Substitutions in a minibinder against a bacterial putative zinc-binding domain protein

The starting design was a 66-residue minibinder of three helices, and it could not be placed with confidence on its target, a putative zinc-binding domain protein from bacteria. All structures and effects described here came from computation, not from experiment.

Target sequence: MTSNDTKGQRLRQARLKRAKALEGIDPRRDPAPQGAVPADLAELAHNNTYDLLPRFYIDRAIVCRRCGTEEVWPAERQKWWYEVAKGNINTDAVLCRSCRETEKTRKAEARRSHLEGVARKRAKHGN

Starting binder sequence: SRAERFFARLGEALEEFEEEGDAAFDEIKAEYERQMAQGPPTDEMVERNIAFQHEVMKDYLRDPNQ

The predicted pose of the binder on its target:
């Protein structure tokens, strides 16, 4: 009997607990805690803000807007969003991974249903 | 170059995130591979890729001012 789901739950809870413990740290002004992901400030120049830019990223606890589940937004994902995707430093993750997968499925099914309706109209009207 | 650095970093992130099976990154990976097949990276390709990533991610991330 494998316990991959149980092991994955324990790992997620431990990471969430750690993220909550670090919530008092201000990446703009405080020293980086152990495990912080360094920010590349040159890659953040696109932000037009009057406040300081973060010097590092740390895991953040988020609450999914759709289902209310608490999830960690990993520091590595933050670095990617702000430095690679050039997201605004003020944006936040708003959906958990599960709800992101559900939304993908919904959009794909809506696209399929639309295409089937178009095909039925064409078949009924032509040829 | 700056464009080369951008796409190198994006490629590394896509490899790391692919293991998690996130659907948004499947779309971003497909666009990345399409652009890399076009030729050497350019700043114009970077701008197009960033716009594509934002379009893919807009349902999952929110700017508080929007």

Each variant was made from the best design at the time, called the parent, and compared with it.

The first substitution was Phe17 to Arg, in helix 1 of the binder, where the phenylalanine had no assignable partners. Predicted affinity was about the same, and the parent was retained. The variant had no reliable placement either, so this said little about the position.

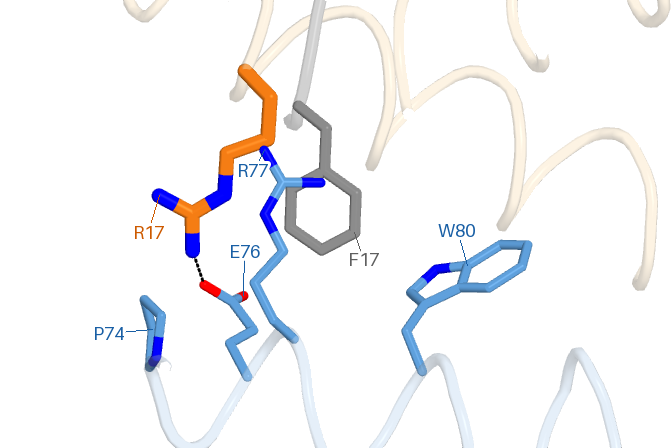
Binder Phe17 to Arg, with the old side chain in gray, the new one in orange, and target Pro74, Glu76, Arg77 and Trp80 in blue. These views use one predicted model apiece and draw its polar contacts as dashes; only those that persist from model to model count as bonds in the text.

Phe17 to Lys put another positive side chain in place of the same ring. It was predicted to be neutral and was not kept. The binding mode remained uncertain.

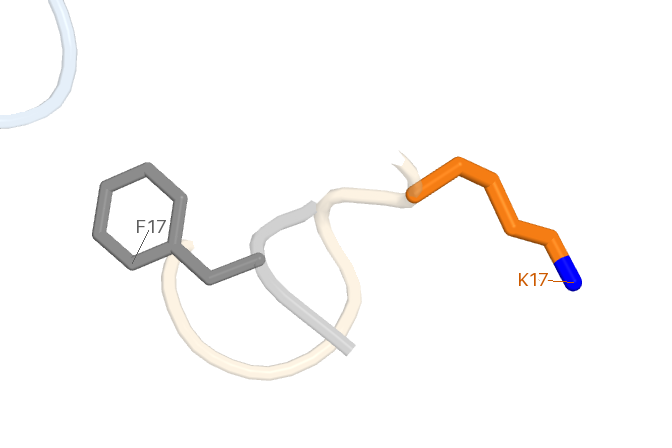
Binder Phe17 to Lys, with the old binder overlaid on the new pose and no target residue near enough to draw.

Arg9 to Pro changed another helix 1 residue whose contacts were unknown. This variant scored below the parent and still lacked a settled position. Proline has no backbone NH to donate, so it may have disturbed the helix.

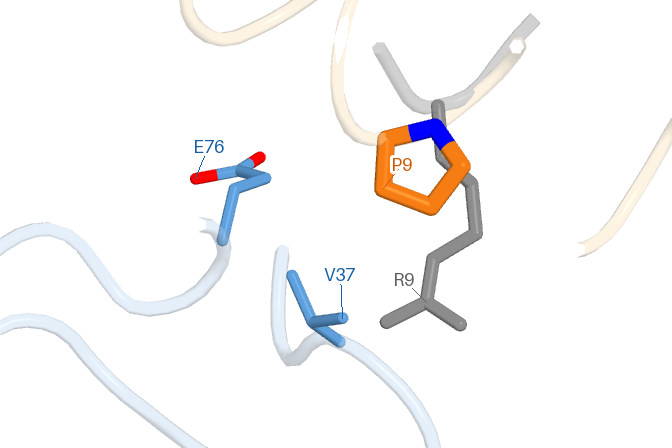
Binder Arg9 to Pro, with the old binder overlaid on the new pose, near target Val37 and Glu76.

Arg9 to Tyr tried an aromatic ring at that site. Predicted affinity hardly moved, and the starting design remained the parent. No contacts could be trusted, but the tolerance of tyrosine suggested that the previous penalty came from proline itself more than from losing arginine.

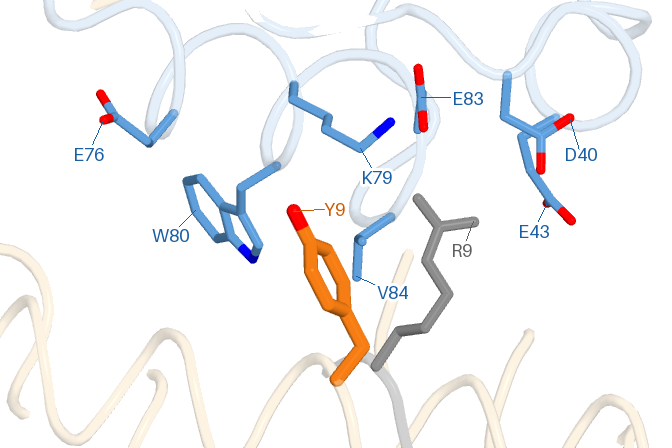
Binder Arg9 to Tyr, with target residues including Glu43, Lys79, Glu83 and Val84.

Arg62 to Lys lay in the loop after helix 3, where the arginine had no defined partner. The variant was a better predicted binder and became the parent. It now had a credible pose, in which Lys62 lay against target Val94 and made a hydrogen bond, main chain to main chain, with target Asp92. Since the charge was unchanged, the slimmer side chain may have let the loop settle.

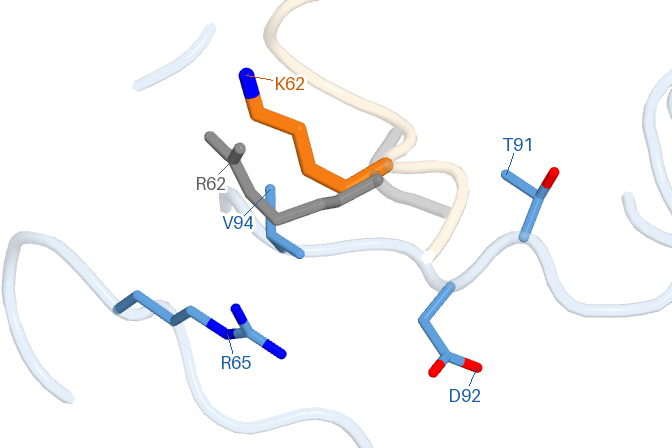
Binder Arg62 to Lys beside target Arg65, Thr91, Asp92 and Val94.

Ala24 to Asp altered the loop between helices 1 and 2, where alanine made no consistent contact with the target. Predicted affinity was much higher, and the substitution was carried forward. Asp24 formed salt bridges with target Arg100 and Lys104. These basic residues sit one helical turn apart, and a carboxylate able to reach both probably explained the gain.

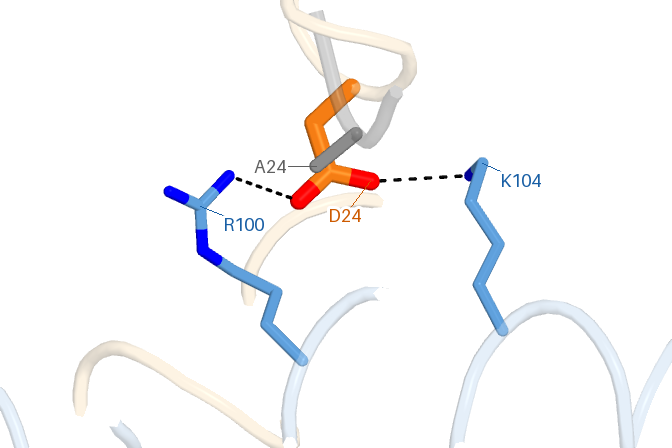
Binder Ala24 to Asp with target Arg100 and Lys104.

Next door, Ala23 to Glu replaced a small residue resting against target Lys104. The change was predicted to be deleterious. Glu23 only grazed that lysine, and although a few contacts appeared elsewhere, binder Asp22 and Asp24 lost their salt bridges to target Arg100 and Lys104, respectively. A further, longer acid seemed to upset a loop whose charges were already well paired.

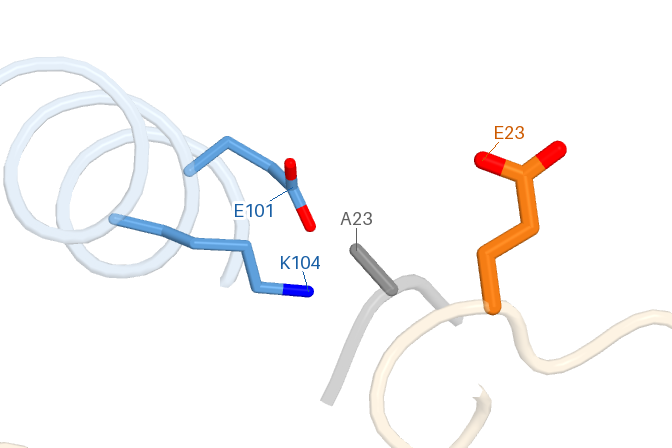
Binder Ala23 to Glu near target Glu101 and Lys104.

Phe17 to Glu returned to helix 1, where the ring now lay against target Glu76, Arg77 and Trp80. The variant scored far below the parent. Glu17 made a salt bridge with Arg77 but no longer touched the other two, so an ion pair was apparently a poor exchange for aromatic packing. The neutral results with arginine and lysine had come before there was a defined pose, perhaps when there was little packing to lose.

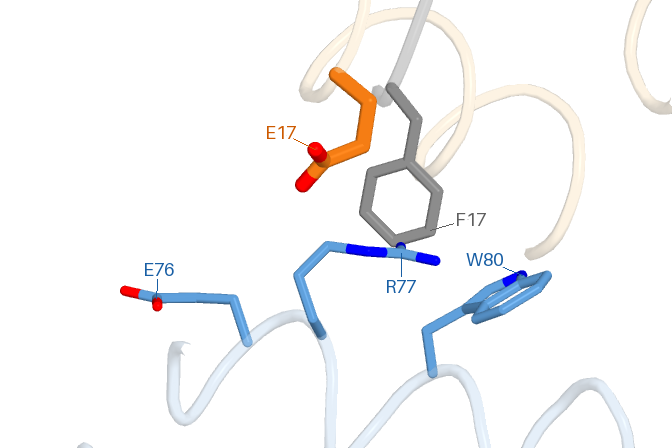
Binder Phe17 to Glu with target Glu76, Arg77 and Trp80.

One variant combined Phe6 to Tyr and Ala8 to Glu, in helix 1, with Asp24 to Ala. Phe6 had touched target Val84, Ala8 had no regular partner, and Asp24 had bridged target Arg100 and Lys104. The combination was expected to reduce affinity. Tyr6 kept the valine contact and Glu8 found no partner, while both salt bridges at position 24 vanished. Given the earlier effect of Asp24 alone, its removal was the likeliest cause.

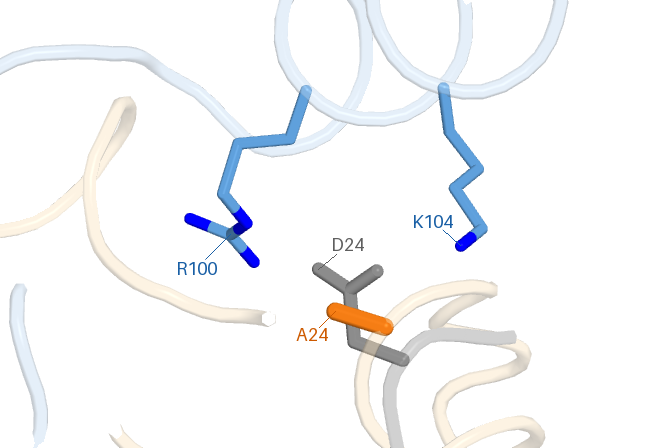
Binder Asp24 to Ala with target Arg100 and Lys104.

In helix 2, Glu27 to Trp replaced a residue that both leaned on target Lys104 and paired with its charge. Predicted affinity was much lower. Trp27 still touched the lysine but could not form a salt bridge, and binder Asp24 lost its own bridge to it. Bulk apparently could not stand in for negative charge here.

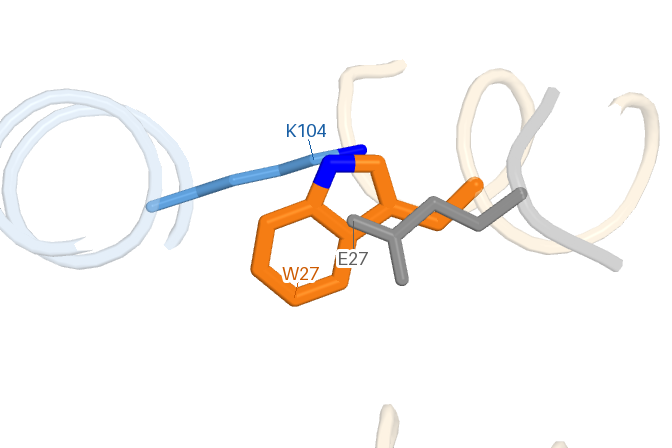
Binder Glu27 to Trp beside target Lys104.

Ala13 to Leu and Phe17 to Ile, in helix 1, came together with Ile50 to Val in helix 3. On the target, Ala13 had just brushed Trp80, Phe17 had covered Glu76, Arg77 and Trp80, and Ile50 had rested on Lys86. This was a far poorer predicted binder. Leu13 reached target Val84, but Ile17 kept only Arg77 and Trp80, and Val50 scarcely met Lys86. The smaller side chains may have loosened the fit, or the leucine may have crowded it; the effects could not be separated.

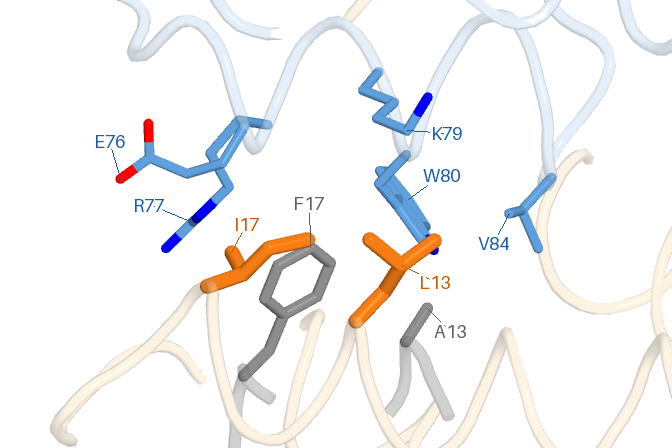
Binder Phe17 to Ile and Ala13 to Leu with target Glu76, Arg77, Lys79, Trp80 and Val84.

Gln53 to Ile, His54 to Ile and Lys62 to Leu changed helix 3 and the following loop. Gln53 had hydrogen bonded to target Trp80 and touched target Ala85, while His54 had contacted target Trp81 and bonded to the Ala85 backbone. Lys62 had engaged target Asp92 and Val94. The set was predicted to be strongly deleterious. Ile53 lay on target Trp80, Ile54 hardly reached Trp81, and Leu62 moved to target Trp81 and Thr91. All three positions had lost their hydrogen bonds, which probably outweighed the new nonpolar contacts.

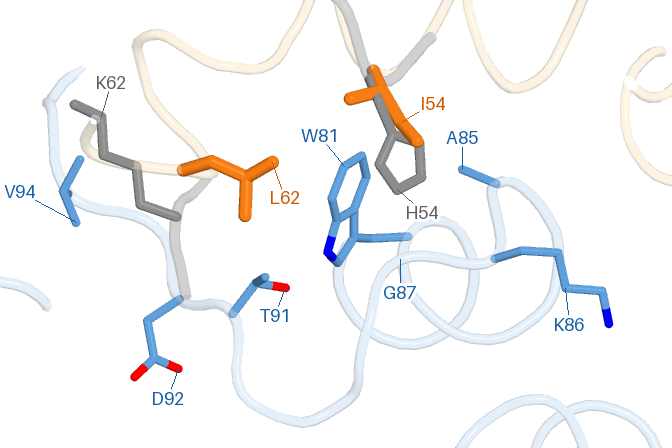
Binder Lys62 to Leu and His54 to Ile, with target residues including Trp81, Ala85, Thr91, Asp92 and Val94.

Glu20 to Gly, late in helix 1, replaced a salt bridge partner of target Arg77. Predicted affinity was lower. Glycine made only a glancing contact with target Arg97, and binder Asp24 lost its bridge to target Lys104. Both the missing charge and a more flexible backbone could have contributed.

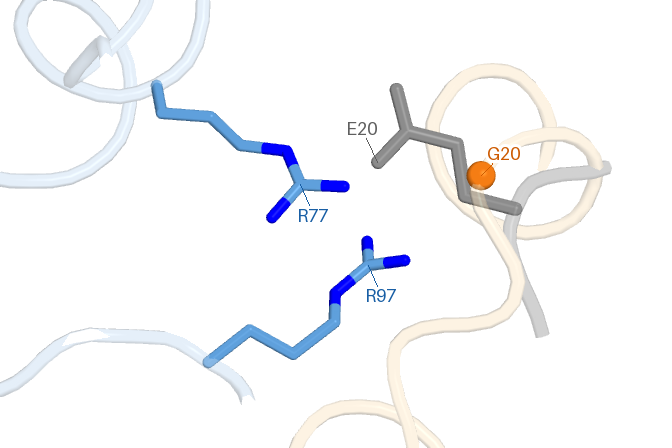
Binder Glu20 to Gly with target Arg77 and Arg97.

His54 to Gln in helix 3 was combined with Leu61 to Phe and Asp63 to Glu in the following loop. On the target, His54 had engaged Trp81 and the Ala85 backbone, Leu61 had sat against Trp73, Trp81 and Ala93, and Asp63 had skimmed Asn88, Asn90 and Thr91. The variant scored above the parent and replaced it. Gln54 hydrogen bonded to the backbone of target Ala85 and Lys86, Phe61 added target Trp80 and Asp92 to the leucine's contacts, and the Glu63 backbone bonded to target Arg65. Any of these might have helped.

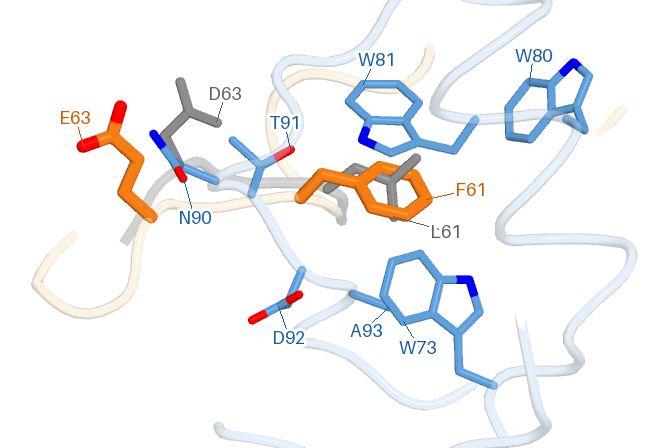
Binder Leu61 to Phe and Asp63 to Glu, with target residues including Trp73, Trp80, Trp81, Asp92 and Ala93.

Phe61 to Leu then reversed just one of those substitutions, at the ring lying among the target's tryptophans. It was expected to reduce affinity, so phenylalanine stayed. Leu61 did not reach target Trp80 or Asp92, and the bond from binder Glu63 to target Arg65 also disappeared. This isolated a contribution from Phe61, most likely through better filling of the aromatic pocket.

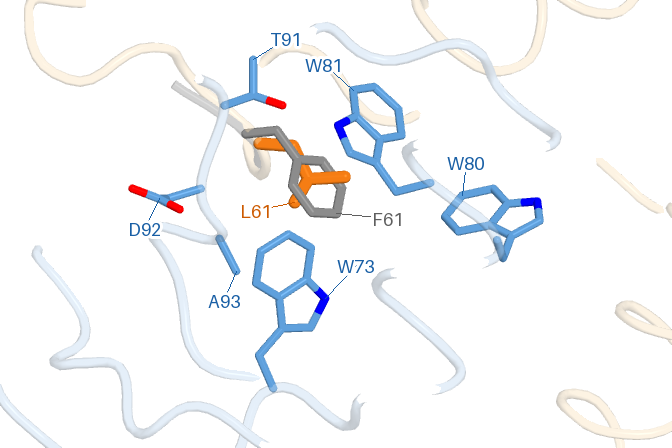
Binder Phe61 to Leu with target Trp73, Trp80, Trp81, Thr91, Asp92 and Ala93.

Leu10 to Lys in helix 1 was made with Asp22 to Tyr in the first loop and Gln66 to Tyr at the C terminus. Leu10 had contacted target Val84, Asp22 had formed salt bridges with target Arg77 and Arg100, and Gln66 had lightly touched target Arg65. Predicted affinity was far lower. The binder shifted on the target, with Lys10 hardly meeting Val84, Tyr22 lying against both arginines without pairing their charges, and Tyr66 making no lasting contact. Adding charge at a nonpolar contact and removing it from a basic patch were both plausible causes.

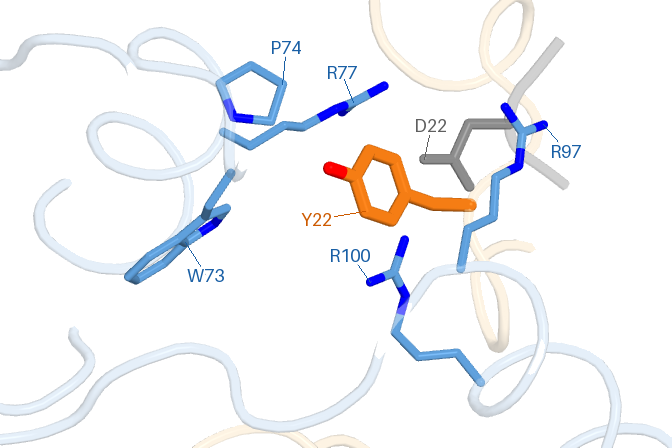
Binder Asp22 to Tyr with target Trp73, Pro74, Arg77, Arg97 and Arg100.

The best design overall carried Ala24 to Asp, His54 to Gln, Leu61 to Phe, Arg62 to Lys and Asp63 to Glu. It was a far better predicted binder than the starting design, and its interface was modelled with confidence.

Final binder sequence: SRAERFFARLGEALEEFEEEGDADFDEIKAEYERQMAQGPPTDEMVERNIAFQQEVMKDYFKEPNQ

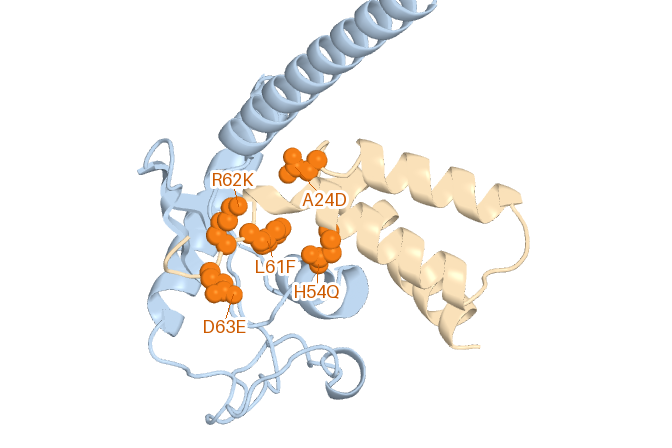
The whole final complex, with the target in pale blue, the binder in pale orange, and side chains that differ from the start as orange spheres.

The predictions favored a binder that covered the target's Trp73, Trp80 and Trp81 with aromatic and other nonpolar side chains. Phenylalanine was preferred at binder positions 17 and 61, supported in the model by Phe25, Ile28 and Met57, which were never varied. Binder Phe6 and Leu10 extended this surface to target Val84. Beside it, the target's basic Arg77, Arg100 and Lys104 were best matched by acids at binder positions 20, 22, 24 and 27.

The predictions also favored lysine at binder position 62, where the backbone paired with a target loop, and, less certainly, side chains able to hydrogen bond at 53 and 54. They argued against proline at position 9, glutamate at 17 or 23, and trading established salt bridges or hydrogen bonds for hydrophobic bulk.